Engineer: The target is a DUF982 domain-containing protein from Rhizobium: MAQWWSKPVIVETRKTGDRLVISNSERAAEYMLSEWPTLEDGQAYKAAQKALQQSHDGKLEAEKAREAFLAALAEGEVFVFDE

The starting binder is a nanobody: QVQLQESGGGLVQPGGSLRLSCAASGFTFRTFVDYWVRQAPEKGLEWVSTIIHGRGKIYYKDSVKGRFTVSRDNAKNTLYLQMNSLKPEDAAQYYCAKSLFLIDPDEILDSSFDYRGQGTQVTVSS

The predicted pose of the binder on its target:
């Protein structure tokens, strides 16, 4: 089941002034693999990867995966823009 | 679709070395995490290594750290596992695998991967 989040998560990229809009679990997982600024071993980071995988597999609600992603961003001190 | 083919297994004495290869073929736009996993008879899959290419990060199971080294030849689309100082405990069928997600080493199941090869056997005789 395609699982778009009702509210996107907007994060900073490496380029100043650039933003990335993340609206589903697959894009969030890609961001966490390619753009993550810290180590991939934090508790919220691990929980988010599991939640994103479960949501991708249809075993978790998309909004729960979004919440786990936000917790990982907070743990990693990644800036999140307001819409 | 991606296909994976492992090679390089064989019989070695304790303390010996082997180099495994994982040749990938096919095409995808998706970014995957690469894994080396192994399975001994009547046991579940055991995590060996995780490779995150975009960040150049490689993680190893503690018991193989310092003895096993992963490398990659991008031109050949091939992942390598250099295994030195082999122990009887390392004997297993070795697989390379790919997943869209970073999987917890303690929760690895065969169903965790989007792609996995048929494996190559490593035997360490006493």
């Amino acid at each position: 089941m395609a699982q778009w989040w009702s509210k996107p998560v907007i994060v900073e990229t490496r380029k100043t002034g650039d933003r990335l809009v993340i609206s589903n679990s697959e894009r969030a997982a890609e961001y966490m693999l390619s753009e993550w600024p810290t180590l991939e071993d934090g508790q919220a980071y691990k929980a988010a990867q599991k939640a994103l995988q479960q949501s991708h597999d249809g075993k978790l609600e998309a909004e729960k995966a979004r919440e786990a992603f936000l917790a990982a961003l907070a743990e990693g001190e990644v800036f999140v823009f307001d819409e | 679709q991606v296909q994976l083919q492992e090679s390089g297994g064989g019989l070695v004495q304790p303390g010996g070395s082997l180099r495994l290869s994982c040749a990938a073929s096919g095409f995808t736009f998706r970014t995957f995490v690469d894994y080396w996993v192994r399975q001994a008879p009547e046991k579940g899959l055991e995590w060996v290594s995780t490779i995150i290419h975009g960040r150049g990060k490689i993680y190893y199971k503690d018991s193989v750290k310092g003895r096993f080294t992963v490398s990659r030849d991008n031109a050949k689309n091939t992942l390598y596992l250099q295994m030195n100082s082999l122990k009887p405990e390392d004997a297993a069928q070795y697989y390379c695998a790919k997943s869209l997600f970073l999987i917890d080493p303690d929760e690895i199941l065969d169903s965790s991967f989007d792609y996995r090869g048929q494996g190559t056997q490593v035997t360490v005789s006493s």

Where do they meet?

Analyst: Every structure and binding outcome here is a computer prediction, not a measurement. The site spans helical target residues, including E30, L33, Y45, Q49 and H56, and a loop carrying W36 through D41. The binder's CDR1 meets E30 and L33, CDR2 reaches L33 and the acidic loop, and CDR3 lies along Y45 to H56. Numbering is sequential along each chain.

Engineer: What does L102E do in CDR3?

Analyst: Binder L102 rests against target Y45 and Q49, with a backbone hydrogen bond to Q49. Predicted affinity falls with glutamate, and no reliable pose emerges. The nearby acidic loop may disfavor the charge in this setting. The start remains our baseline, the best design so far.

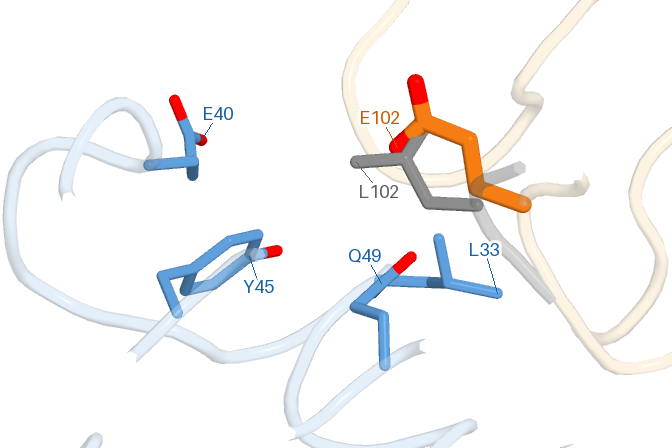
L102E near target Y45 and Q49, with the old side chain gray, the new one orange and target residues blue. Here and below, any dashes link polar atoms that lie close in one sampled model; the text goes by what most predictions agree on, which may be fewer bonds.

Engineer: And T31V with L102S?

Analyst: Binder T31 in CDR1 hydrogen-bonds to target E30, while L102 leans on Y45 and Q49. The pair is predicted to be damaging. The binder's placement is uncertain, and neither mutation can be blamed alone.

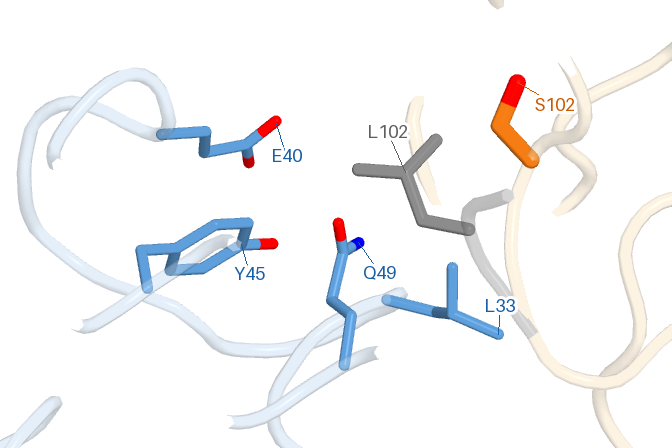
L102S beside target L33, E40, Y45 and Q49.

Engineer: What about I52G with R55Y in CDR2?

Analyst: Binder I52 touches target L33 and E40. R55 contacts L33 and S34, bonds to the W36 backbone and forms a salt bridge with E40. Predicted binding is reduced, with no dependable pose. Losing both packing and charge may be responsible.

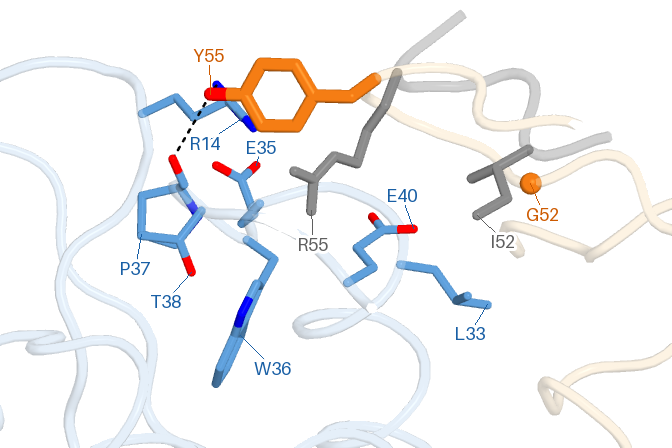
I52G and R55Y near target L33, W36 and E40.

Engineer: How does I52W fare?

Analyst: In place of the isoleucine against target L33 and E40, tryptophan is predicted to be tolerated. It keeps both contacts, suggesting room for bulk, while others are traded elsewhere. The baseline stays.

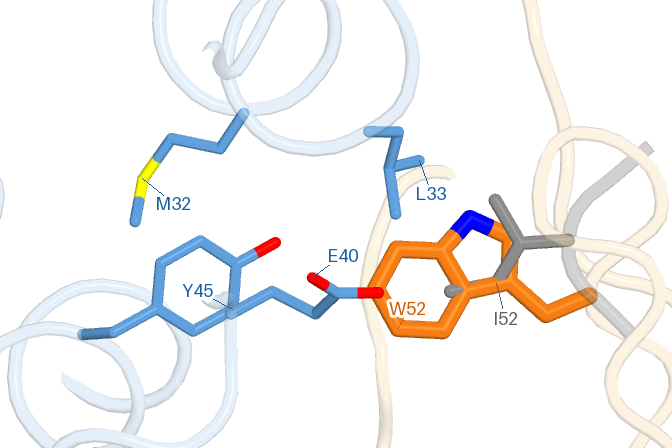
I52W with target M32, L33, E40 and Y45.

Engineer: What happens with L102T?

Analyst: This replaces the leucine lying on target Y45 and Q49. The candidate is predicted to bind more weakly and cannot be placed reliably. Threonine may be too short for that surface.

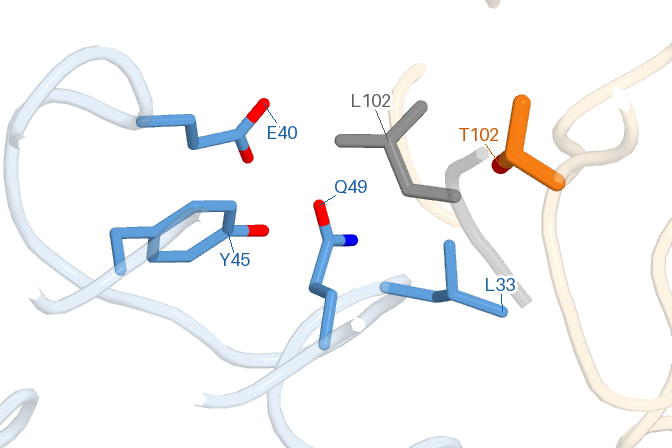
L102T near target Y45 and Q49.

Engineer: And Y59K in CDR2?

Analyst: Binder Y59 hydrogen-bonds to target E40. Predicted binding is unchanged, so tyrosine stays. Lysine only grazes target D41, which suggests the original bond contributes little.

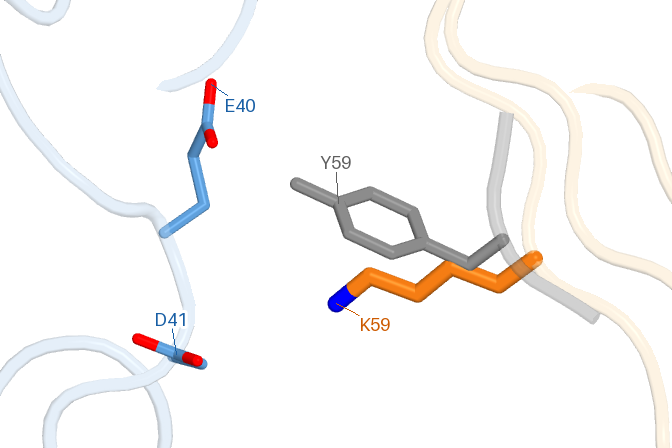
Y59K beside target E40 and D41.

Engineer: What about R55H with L102Y?

Analyst: These replace the arginine paired with target E40 and the leucine on Y45 and Q49. Predicted affinity is lower, and the pose is unresolved. Histidine lacks arginine's reach and dependable charge, but either mutation could be responsible.

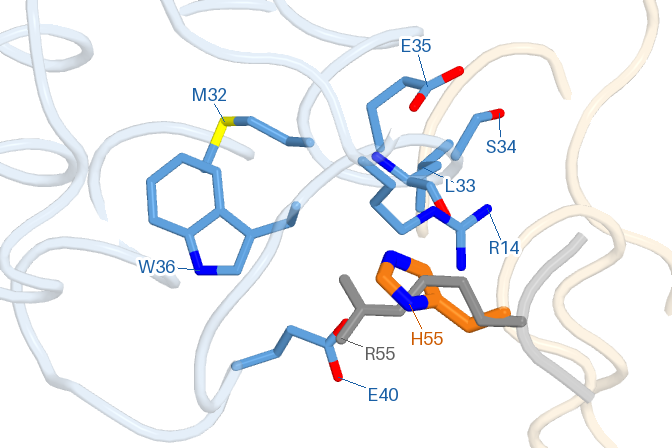
R55H near target L33, S34, W36 and E40.

Engineer: What does L100Q do in CDR3?

Analyst: Binder L100 only brushes target A29, L33 and H56. Predicted binding is improved, and this becomes the baseline. Q100 hydrogen-bonds to H56, so a polar group may suit this spot better than a loosely packed leucine. Elsewhere, the binder's S112 backbone bonds to target Q53, and binder K57 trades its E40 salt bridge for contact with L39.

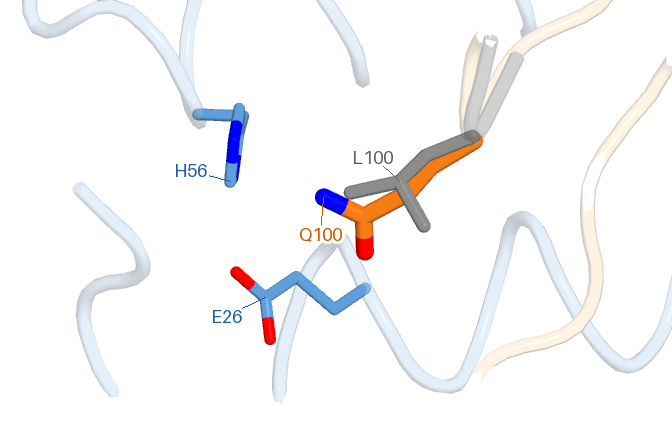
L100Q with target E26 and H56.

Engineer: And R30S in CDR1?

Analyst: Binder R30 has marginal contact with target E26. Serine is predicted to be tolerated, but is not carried forward. It just skims target E30, consistent with a peripheral position.

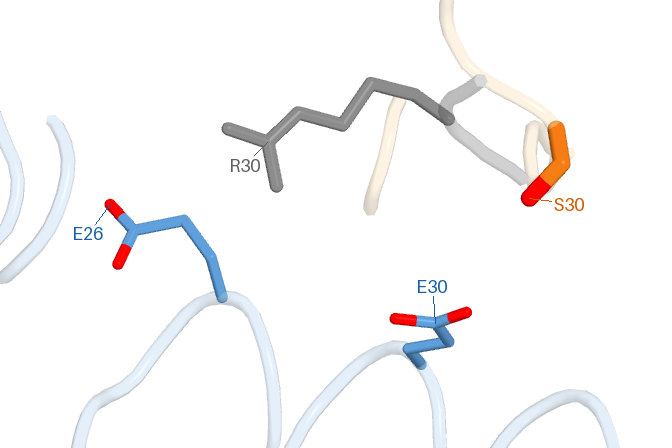
R30S near target E26 and E30.

Engineer: How about H53A in CDR2?

Analyst: Binder H53 has no consistent target contact. Predicted affinity holds about level, and the baseline stays. Alanine makes no lasting contact either, which probably explains it.

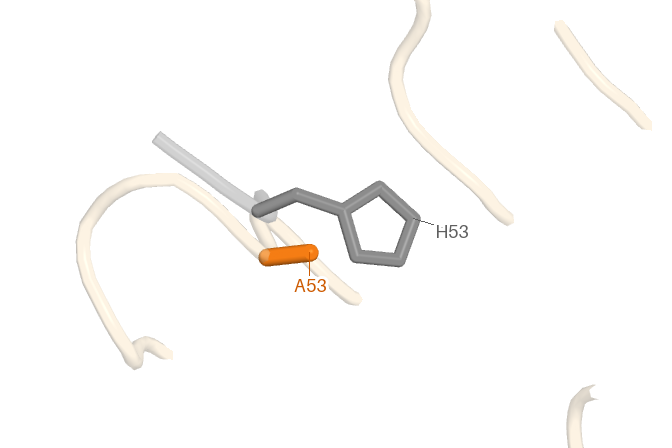
H53A, with no target residue close enough to draw.

Engineer: What does L102E do on this baseline?

Analyst: Binder L102 now touches target E40 and Q49, keeping its backbone bond to Q49. Predicted affinity rises, and E102 joins the baseline. It retains both Q49 interactions, though it sits near the like charge of target D41. CDR2 contacts shift too: the G54 backbone bonds to target R14, and R55 meets target Y45. The same mutation is predicted to be damaging with binder L100, so its effect depends on position 100, perhaps through how the binder sits.

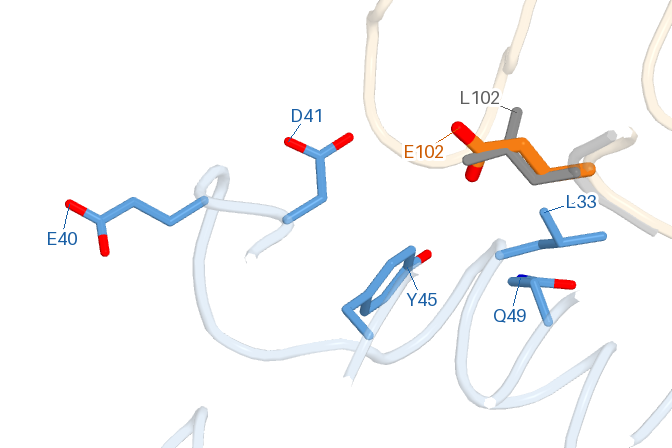
L102E among target E40, D41, Y45 and Q49.

Engineer: And E102N?

Analyst: Binder E102 holds target Q49 while lying near D41. Predicted binding is reduced, so glutamate stays. Asparagine removes the like charge and adds a hydrogen bond to target Y45, so local contacts don't explain the result. Losses elsewhere, including the bond from binder G54 to target R14, may matter.

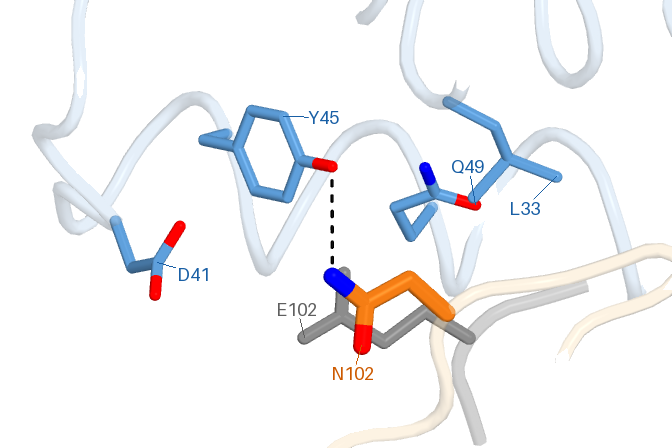
E102N near target D41, Y45 and Q49.

Engineer: What about R55S with Q100N?

Analyst: Binder R55 now lies against target L33 and Y45, bonding to Y45 and the backbone of L33, T38, L39 and E40. Binder Q100 here only brushes H56 and nearby target residues. Predicted affinity falls sharply, leaving no credible pose. Losing the arginine network is a plausible cause, though Q100N may contribute.

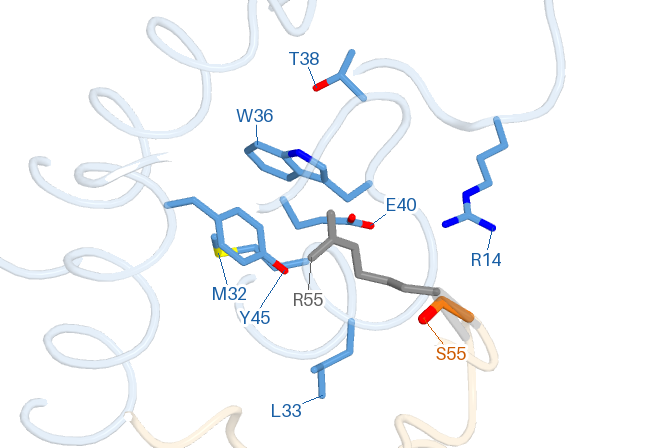
R55S with target L33, T38, E40 and Y45.

Engineer: How does F101L fare in CDR3?

Analyst: Binder F101 nestles among target A29, L52, Q53 and H56. The candidate is predicted to bind far more weakly, and its placement is uncertain. Leucine is also hydrophobic, so the ring's size and flat shape probably matter.

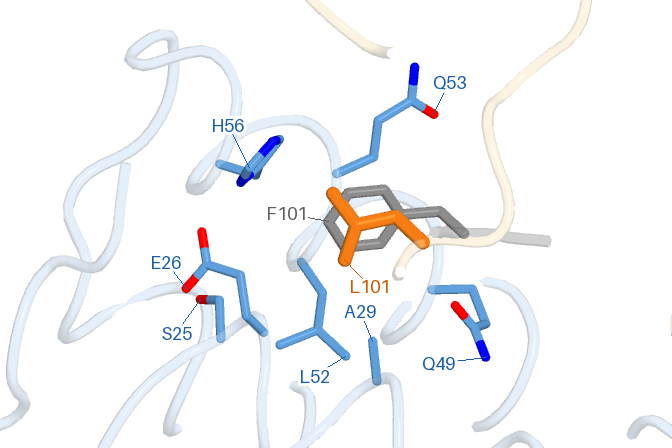
F101L among target A29, L52, Q53 and H56.

Engineer: And V33A in CDR1?

Analyst: Binder V33 touches target L33. Alanine is predicted to be advantageous and enters the baseline. It keeps that contact, while binder R55 gains a bond to the target M32 backbone and E102 gains one to Y45. A smaller side chain may let the neighboring loops settle.

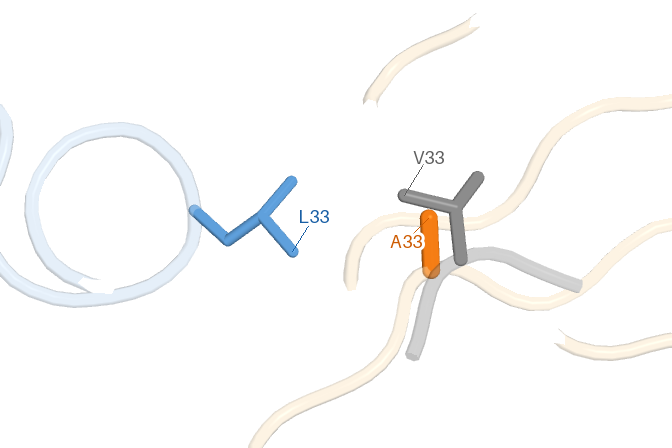
V33A beside target L33.

Engineer: What does R55F do?

Analyst: Binder R55 contacts target L33, W36 and Y45, bonds to Y45 and the M32 and T38 backbones, and pairs with D41, though positive R14 is close. With phenylalanine, predicted affinity is much lower, and no trustworthy pose results. The ring offers neither charge nor hydrogen bonds, suggesting packing alone is insufficient here.

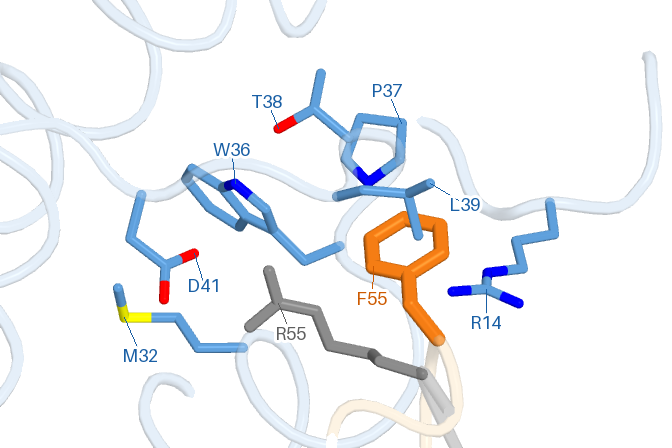
R55F laid onto the earlier design's pose, near target M32, W36, T38 and D41.

Engineer: And T31P with R55Y?

Analyst: Binder T31 bonds to target E30 and touches E30 and L33, while R55 holds the network just described. The pair is predicted to be damaging. Proline keeps the packing without the bond. Tyrosine bonds to the target M32 and W36 backbones and touches L33, E35 and W36, but lacks the D41 and Y45 interactions. That loss may matter, though proline's effect cannot be separated.

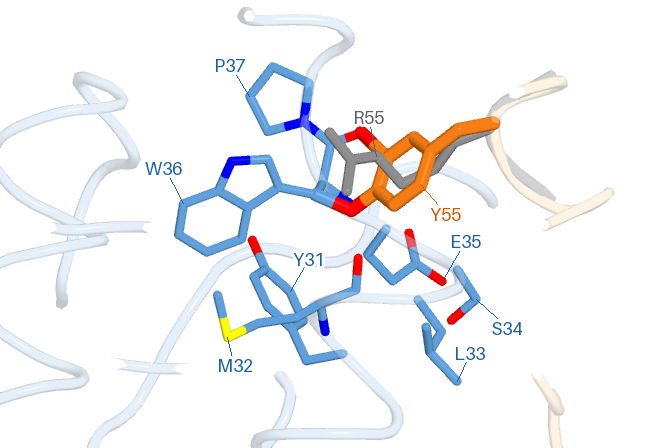
R55Y near target M32, L33, E35 and W36.

Engineer: What about K57H in CDR2?

Analyst: Binder K57 forms a salt bridge with target D41. Predicted affinity falls, so lysine stays. Histidine touches and bonds to target E40 instead, and binder R55 and Y59 also lose their links to D41. A long, positive side chain may align this region better.

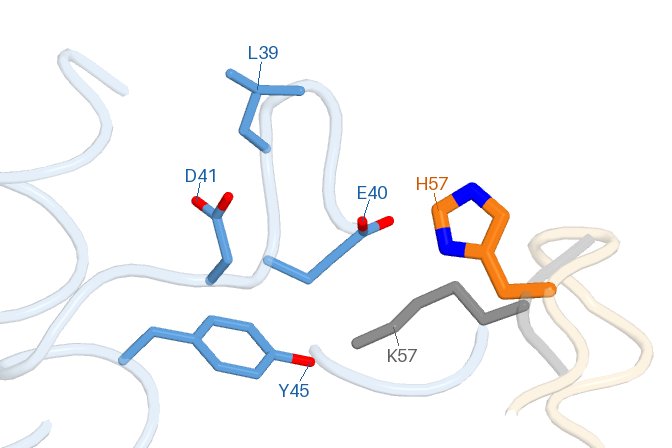
K57H beside target L39, E40, D41 and Y45.

Engineer: And T31V with G54L?

Analyst: Binder T31 bonds to target E30 and touches E30 and L33, while the G54 backbone in CDR2 bonds to target R14. This candidate is predicted to bind more tightly and becomes the baseline. V31 keeps the packing, and L54 rests on target S34. Added nonpolar contact may outweigh the lost polar links, including those from binder R55 and Y59 to D41, but neither mutation earns the credit alone.

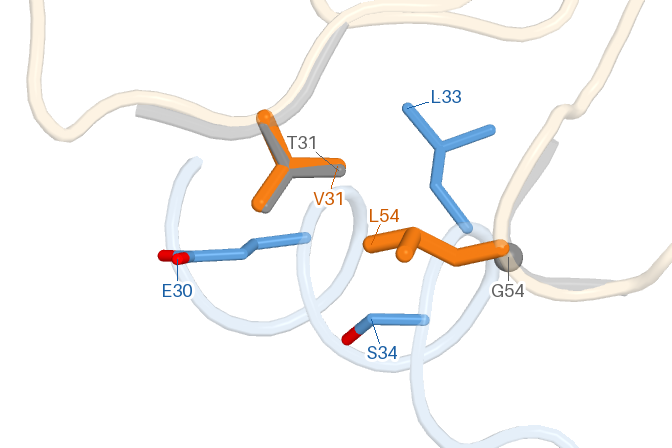
T31V and G54L with target E30, L33 and S34.

Engineer: Which design ranks highest overall?

Analyst: That one, carrying T31V, V33A, G54L, L100Q and L102E. Its predicted binding is greatly improved over the start, and its interface is modelled with confidence.

Its sequence is: QVQLQESGGGLVQPGGSLRLSCAASGFTFRVFADYWVRQAPEKGLEWVSTIIHLRGKIYYKDSVKGRFTVSRDNAKNTLYLQMNSLKPEDAAQYYCAKSQFEIDPDEILDSSFDYRGQGTQVTVSS

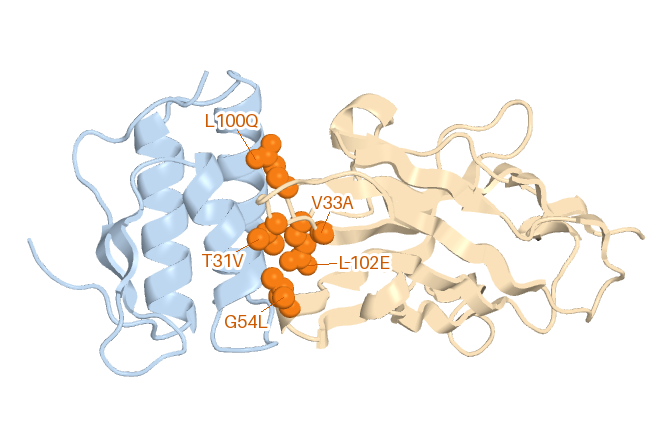
The whole complex, with the target pale blue, the binder pale orange and side chains that differ from the start as orange spheres.

Engineer: What does this target want from a binder?

Analyst: The predictions most clearly favor two binder anchors: aromatic F101 against target A29, L52, Q53 and H56, and R55, whose long side chain packs while bonding to the target's backbone and Y45. Around target L33 and S34, they favor nonpolar contact from a small A33, I52 or the bulkier tryptophan, and the V31 and L54 pair.

The preferred polar contacts run from binder Q100 to target H56 and from binder K57 to target D41. Binder E107 also pairs with target K50, though no candidate tests it. Glutamate is favored at binder position 102, against target Y45 and Q49, but only with Q100 in place.

The predictions argue against shrinking F101, replacing R55, or putting histidine at 57 or short polar residues at 102. They also favor judging each mutation in its current setting, since an added hydrogen bond or a removed charge conflict does not guarantee higher predicted affinity.